Biochemist: The target is an AlpA family transcriptional regulator from Morganellaceae.

Target sequence: MLIRKVEIENKDDINQEVAMKKETNLLVDMKYITECTKMTDKWFYALIKKGQFPKPIKLGRSSRWWLSDIHDWISSQQEGARHD

Starting binder: QQEQESEEERRARRRALQKEMMEEALEQLEEWQEEFRADWEERKKKAKKAGKKEAKEAEEELEADLQQFQQISQQLMQQIEQRVQQAVQQIMQQ

Predicted structure:
Amino acid sequence: MLIRKVEIENKDDINQEVAMKKETNLLVDMKYITECTKMTDKWFYALIKKGQFPKPIKLGRSSRWWLSDIHDWISSQQEGARHD
Amino acid sequence: QQEQESEEERRARRRALQKEMMEEALEQLEEWQEEFRADWEERKKKAKKAGKKEAKEAEEELEADLQQFQQISQQLMQQIEQRVQQAVQQIMQQ
Repeated sequence: MLIRKVEIENKDDINQEVAMKKETNLLVDMKYITECTKMTDKWFYALIKKGQFPKPIKLGRSSRWWLSDIHDWISSQQEGARHD
Repeated sequence: QQEQESEEERRARRRALQKEMMEEALEQLEEWQEEFRADWEERKKKAKKAGKKEAKEAEEELEADLQQFQQISQQLMQQIEQRVQQAVQQIMQQ
């Protein structure tokens, strides 16, 4: 559910996959991640501490992640949450 | 016919996507680097006003931060092409 920002309101799903910034972004920040997942930054930092979310790339005081790593993490969570 | 994409057209679409993502990634990195430099310069300016003792300690921290910034920036530049290829592959698969 992470990439979809717009809930489907009984309309076509046509404009949904574009609600995100273009898939051409390679580095994303925590704001992007929390907006996509609807989870808090504290929740993700707890996962990072447990080794269950990709570690950020830190440059100065800002953090970024490779979008590909986020995409892989989302996929692994959806398959694991399906659990059988 | 419109739904039948030849292999050449698919390869061209992949190359165009890779070029676009590469340009975006480099722009994002440059913006991030500019943010770091602006913050670093502001901190250096404040350290000069703090007096000699505090300024010397701040300058040591600033030098360490700059060295880390240069190392991370170099690592990111080395990784960008591979990461673009990975992202393109994921997009093209879906």

Structural biologist: Every structure and outcome here is a computer prediction, with nothing measured in a lab.

Biochemist: With the starting binder as our template, what do the replacements Phe69Met, Arg83Leu and Val84Leu do?

Structural biologist: The modelled interaction gets weaker, so the template stays. Leucine cannot reproduce binder Arg83's hydrogen bond to target Ser68 or its salt bridge to target Asp69. That may matter, but the mutant cannot be placed reliably, and the other replacements could contribute.

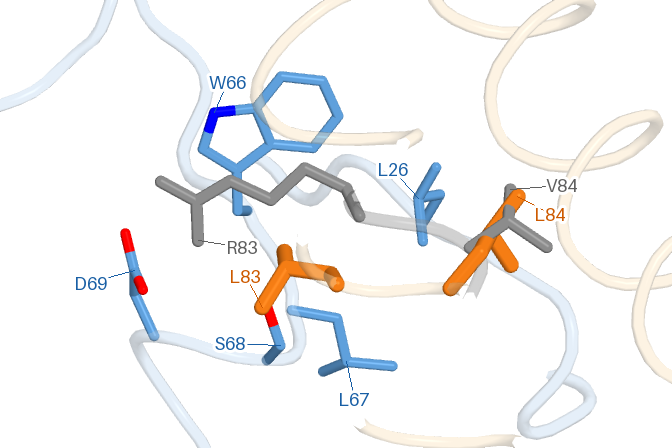
Binder Arg83Leu and Val84Leu on the template's pose, with old side chains gray, new ones orange, and target residues including Leu26, Trp66 and Asp69 blue. Dashes in these pictures mark polar contacts in a single prediction; some don't hold up in repeat predictions, and the text doesn't count them.

Biochemist: What about Arg14Glu, in the binder's first helix?

Structural biologist: Predicted affinity is essentially unchanged, and the replacement is not kept. Neither side chain makes lasting contact with the target, which probably explains why reversing the charge matters little.

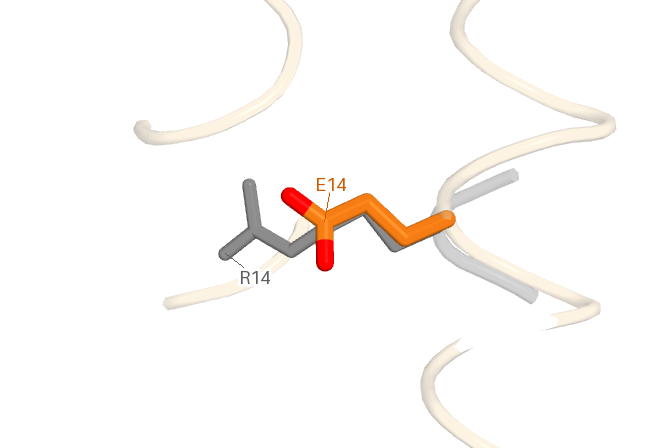
Binder Arg14Glu, with the template overlaid on the mutant's pose.

Biochemist: And Gln28Asn, Ile72Thr and Arg83Tyr together?

Structural biologist: This mutant outperforms in silico and becomes the template. Binder Tyr83 lies against target Trp66 and hydrogen-bonds to target Asp69, while binder Thr72 preserves the packing against target Leu59. The shorter binder Asn28 loses hydrogen bonds to target Asn25 and the nearby backbone. These contacts do not clearly explain the gain.

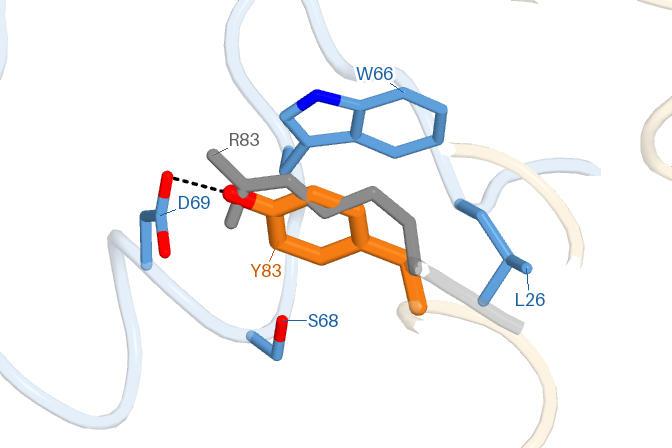
Binder Arg83Tyr beside target Leu26, Trp66, Ser68 and Asp69.

Biochemist: How do Met21Leu, Glu24Lys and Tyr83Val compare with that?

Structural biologist: They come out about level in silico, so none is adopted. Binder Val83 still meets target Trp66 but cannot hydrogen-bond to target Asp69. New contacts may compensate: binder Lys24 rests on target Thr24, and binder Asn28 hydrogen-bonds to target Asn25.

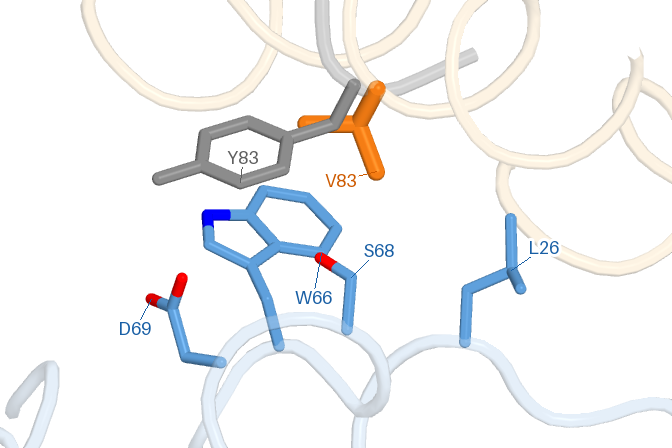
Binder Tyr83Val beside target Leu26, Trp66, Ser68 and Asp69.

Biochemist: What happens with Lys52Gly, Glu57Ala and Gln79Glu in the second helix?

Structural biologist: It is a predicted loss. Binder Gln79 hydrogen-bonds to target Trp66, whereas glutamate only grazes it. The other two positions make no consistent target contact, but glycine can destabilize a helix, so the cause remains open.

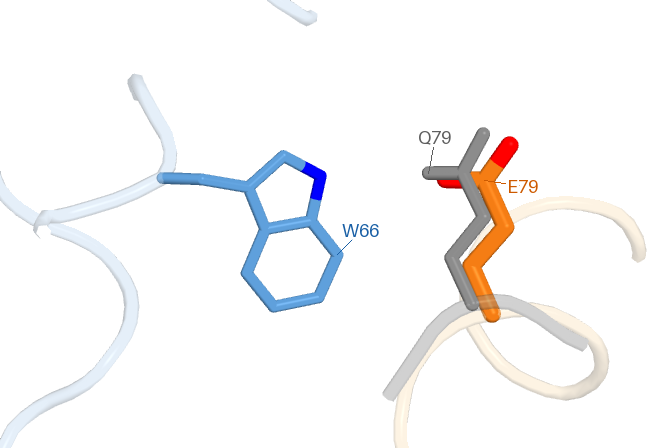
Binder Gln79Glu beside target Trp66.

Biochemist: And Met21Tyr alone?

Structural biologist: It is expected to reduce affinity. Binder Met21, in the first helix, just brushes target Leu26, while the tyrosine settles against target Thr24. That added packing offers no obvious reason for the loss.

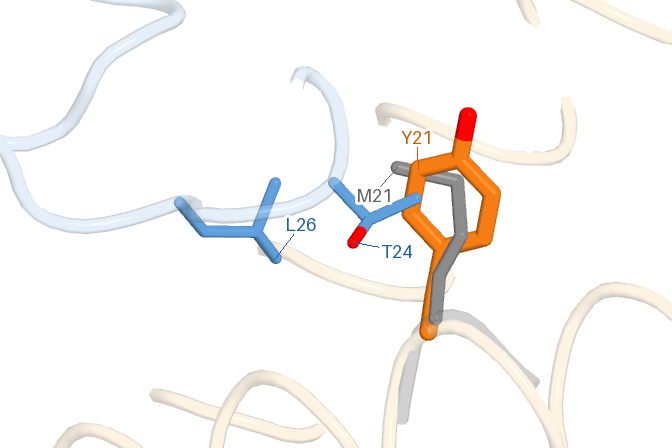
Binder Met21Tyr near target Thr24 and Leu26.

Biochemist: What does Tyr83Phe do?

Structural biologist: The mutant underperforms in silico. The ring still sits against target Trp66, but removing the hydroxyl removes the hydrogen bond to target Asp69. Binder Gln79 and Gln86 also lose their bonds to target Trp66 and Ser68. A polar tip seems useful here, although the valine mutant, with its other replacements, manages without one.

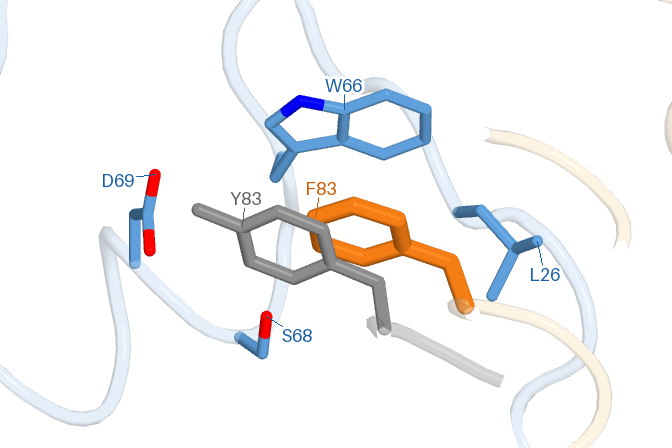
Binder Tyr83Phe beside target Leu26, Trp66, Ser68 and Asp69.

Biochemist: How about Asp65Ala, in the second helix?

Structural biologist: The modelled interaction gets much weaker. The binder shifts on the target, yet neither aspartate nor alanine holds a steady contact with it, so the contacts leave this unexplained.

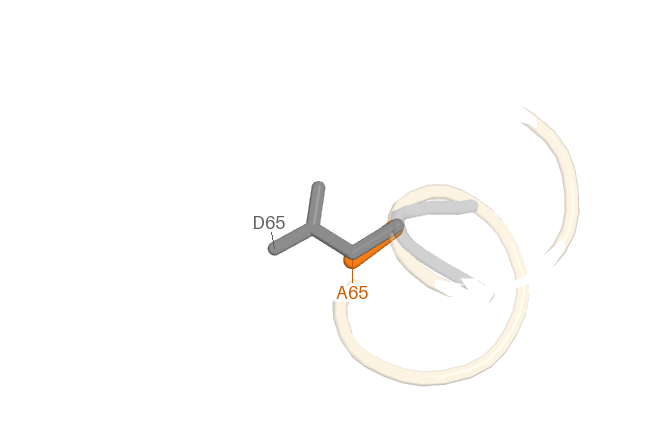
Binder Asp65Ala, with the template overlaid on the mutant's pose.

Biochemist: And Tyr83Arg, the starting residue at that position?

Structural biologist: That gives a predicted gain and a new template. The binder repositions, and its Arg83 lies against target Trp66 while hydrogen-bonding to target Ser68 and the backbone of target Thr24. Binder Asn28 now reaches target Leu26 and the backbone of target Leu27. Arginine's long stem and polar tip seem to suit an aromatic residue with polar neighbors. The earlier gain may therefore owe more to Gln28Asn or Ile72Thr, both retained, than to tyrosine.

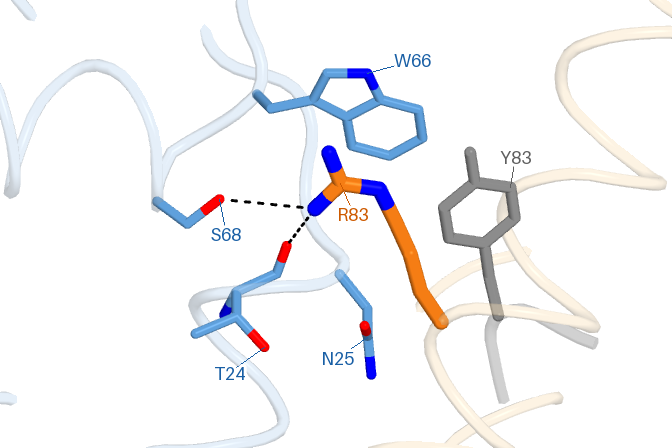
Binder Tyr83Arg, overlaid in the mutant's pose, with target Thr24, Asn25, Trp66 and Ser68.

Biochemist: What comes of Gln68Asp, Phe69Gln and Val84Ile?

Structural biologist: There is no appreciable predicted change, and the template stands. Binder Gln69 and Ile84 maintain the packing against target Leu59 and Asn25, respectively, suggesting some tolerance at both positions. Binder Asp68 gives up only glancing contacts.

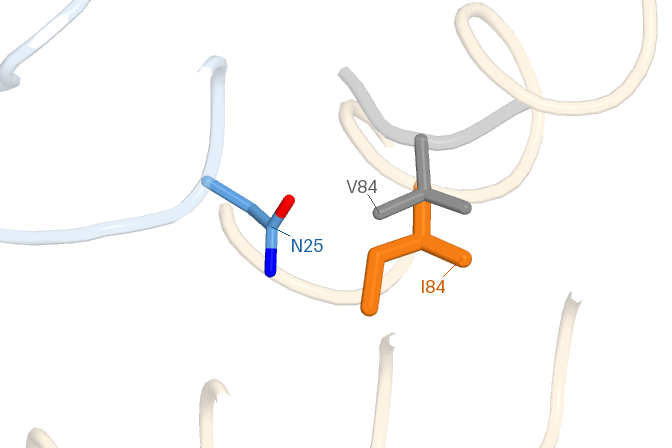
Binder Val84Ile beside target Asn25.

Biochemist: What about Leu76Val?

Structural biologist: Affinity is expected to fall. From the second helix, binder Leu76 touches target Leu27, Ile57 and Trp66, while valine reaches only the latter two. The shorter side chain probably underfills this hydrophobic patch. A salt bridge between binder Asp39 and target Arg61 also disappears.

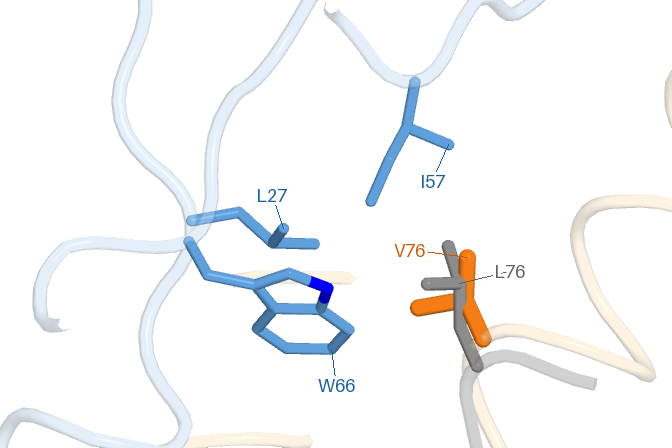
Binder Leu76Val with target Leu27, Ile57 and Trp66.

Biochemist: How does the mutant with Ser73Lys, Gln79Leu and Ile91Phe fare?

Structural biologist: It shows a large predicted loss, with no dependable bound arrangement. In the template, binder Ser73 skims target Leu59, binder Gln79 meets target Trp66, and binder Ile91 nestles against target Glu17, Val18 and Lys21. Lysine and phenylalanine might crowd their sites, but no single replacement can be blamed.

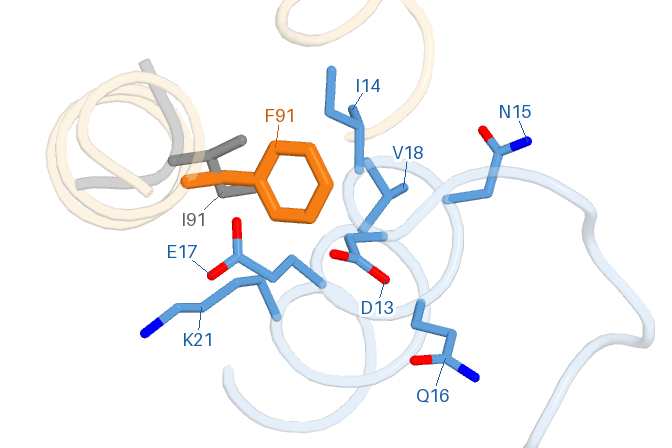
Binder Ile91Phe on the template's pose, near target residues including Glu17, Val18 and Lys21.

Biochemist: And Glu5Met and Ala25Ser combined with Leu76Val?

Structural biologist: This underperforms by a wide margin in silico. Binder Val76 again misses target Leu27, and as the binder moves, its Glu20 and Met21 lose hold of target Lys22. Binder Met5 makes no regular contact and Ser25 only faint ones. Since Leu76Val alone costs less, the other replacements may add to the loss.

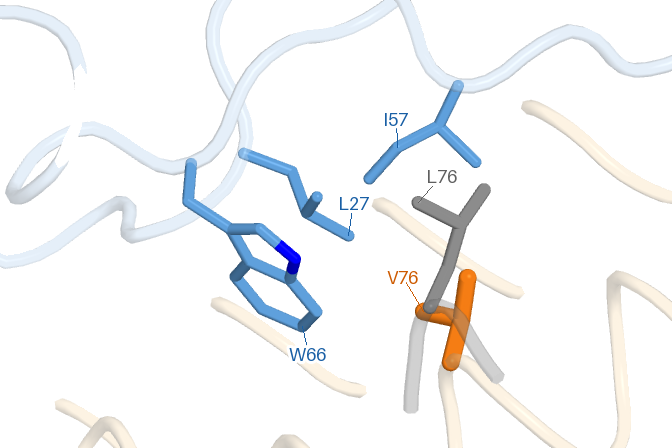
Binder Leu76Val, overlaid in the mutant's pose, with target Leu27, Ile57 and Trp66.

Biochemist: What does Ala87Glu do, late in the second helix?

Structural biologist: It is expected to reduce affinity sharply. Binder Ala87 sits against target Lys21, but glutamate forms no salt bridge there and merely brushes target Ser68 in a shifted pose. Contacts with target Lys22 are lost too. The site may not accommodate a long, charged side chain.

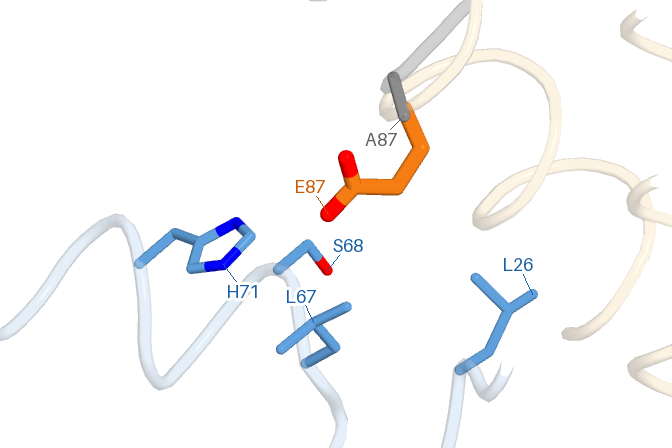
Binder Ala87Glu, overlaid in the mutant's pose, with target Leu26, Leu67, Ser68 and His71.

Biochemist: What about Thr72Arg, Val84His and Ala87Tyr?

Structural biologist: The modelled interaction becomes far weaker, and the binder's placement is too uncertain to read contacts from. The template's residues lie against target Leu59, Asn25 and Lys21, respectively. All three replacements add bulk, so crowding is plausible.

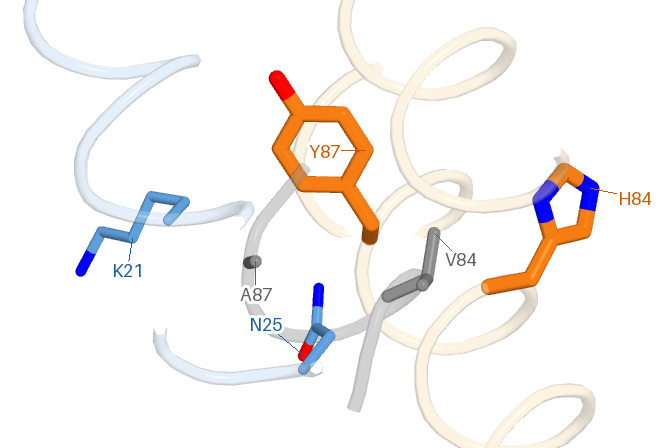
Binder Val84His and Ala87Tyr on the template's pose, beside target Lys21 and Asn25.

Biochemist: And Glu24Ala by itself?

Structural biologist: Predicted binding holds about steady, leaving the template as it is. This first-helix position loses its salt bridge to target Lys22, but binder Leu17 now meets that lysine, and binder Arg83 and Val84 add contacts with target Asn25. These changes may offset one another.

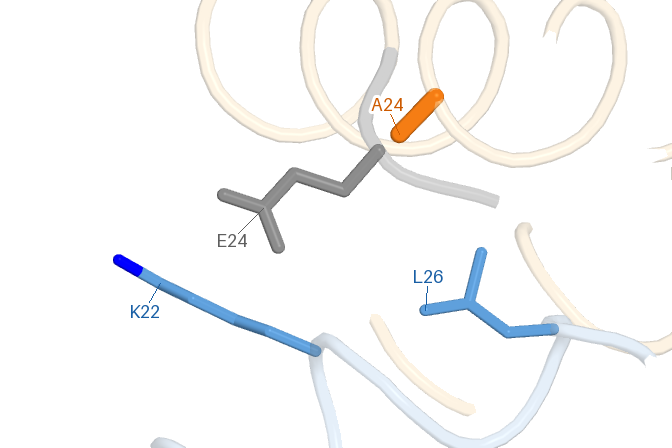
Binder Glu24Ala near target Lys22 and Leu26.

Biochemist: What if Glu24Ala comes with Gln1Ser and Ala87Ser?

Structural biologist: The modelled interaction gets stronger, and all three enter the template. Binder Ser87 hydrogen-bonds to target Asn25, which alanine's side chain cannot do, while adding little bulk. That is the likeliest contributor, since binder Ser1 has no stable contact and Glu24Ala alone is neutral, but no mutant isolates it.

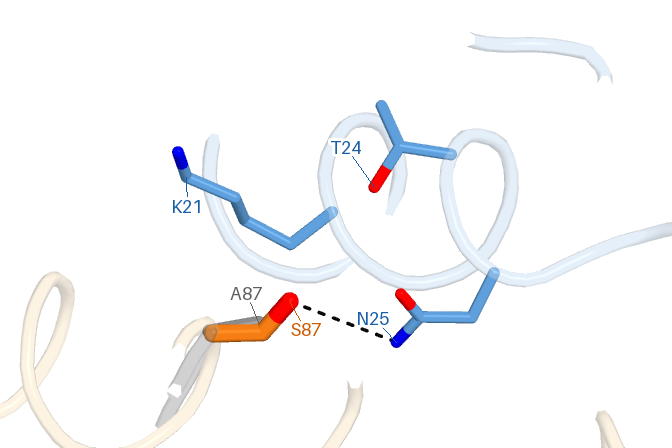
Binder Ala87Ser with target Lys21, Thr24 and Asn25.

Biochemist: How do Met21Tyr, Glu35Gln and Gln90Glu fare?

Structural biologist: Together they are expected to enhance affinity, and they are kept. Binder Tyr21 preserves methionine's packing against target Val18, Lys21 and Lys22 and adds a hydrogen bond to that valine's backbone. Binder Glu90 turns a hydrogen bond with target Lys21 into a salt bridge, while binder Gln35 makes the opposite trade with target Arg64. Their contributions cannot be separated. Met21Tyr alone is a predicted loss on an earlier template, where it faces different target residues, so its effect may depend on the pose.

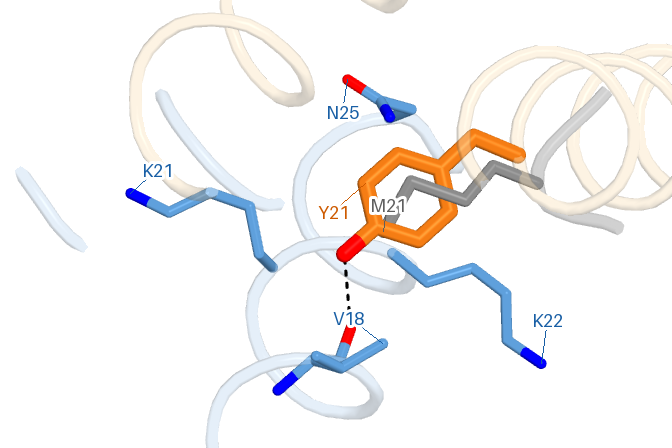
Binder Met21Tyr with target Val18, Lys21, Lys22 and Asn25.

Biochemist: Which design comes out best overall?

Structural biologist: That last mutant, which far outperforms the starting binder in silico and has a confidently predicted interface. It carries Gln1Ser, Met21Tyr, Glu24Ala, Gln28Asn, Glu35Gln, Ile72Thr, Ala87Ser and Gln90Glu.

Final binder: SQEQESEEERRARRRALQKEYMEAALENLEEWQEQFRADWEERKKKAKKAGKKEAKEAEEELEADLQQFQQTSQQLMQQIEQRVQQSVQEIMQQ

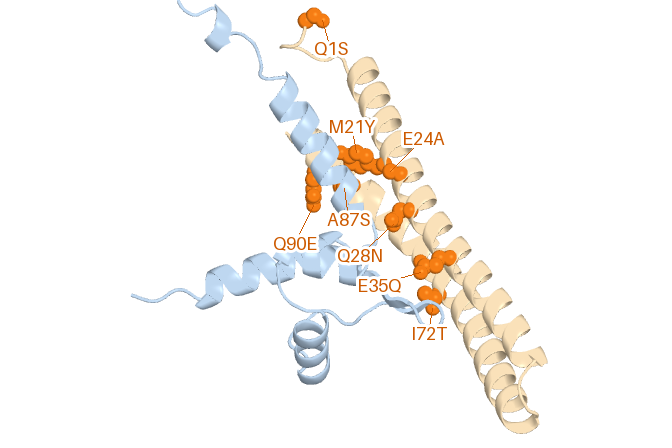
The final complex, with the target pale blue, the binder pale orange, and side chains that differ from the start as orange spheres.

Biochemist: So what does this target want from a binder?

Structural biologist: The predictions favor a hydrophobic center covering target Leu27, Ile57, Leu59 and Trp66. Binder Leu76 serves better there than valine. Binder Trp32, Phe36 and Ile80 also pack into this region, though no mutant tests them.

Around that center, the models favor polar side chains that also pack. At binder position 83, arginine is preferred to tyrosine and tyrosine to phenylalanine, and in the final complex it spans target Trp66, Ser68 and Asp69. The favored combinations also put binder Gln79 against target Trp66, a small Ser87 beside target Asn25, an acidic Glu90 opposite target Lys21, and an aromatic Tyr21 against target Val18.

The predictions argue against shortening binder Leu76, placing a long or bulky residue at binder position 87, or enlarging several contact residues at once. They also favor keeping binder Asp65, which touches target Gly60 in the final complex and seems to matter even in a template where it has no steady contact.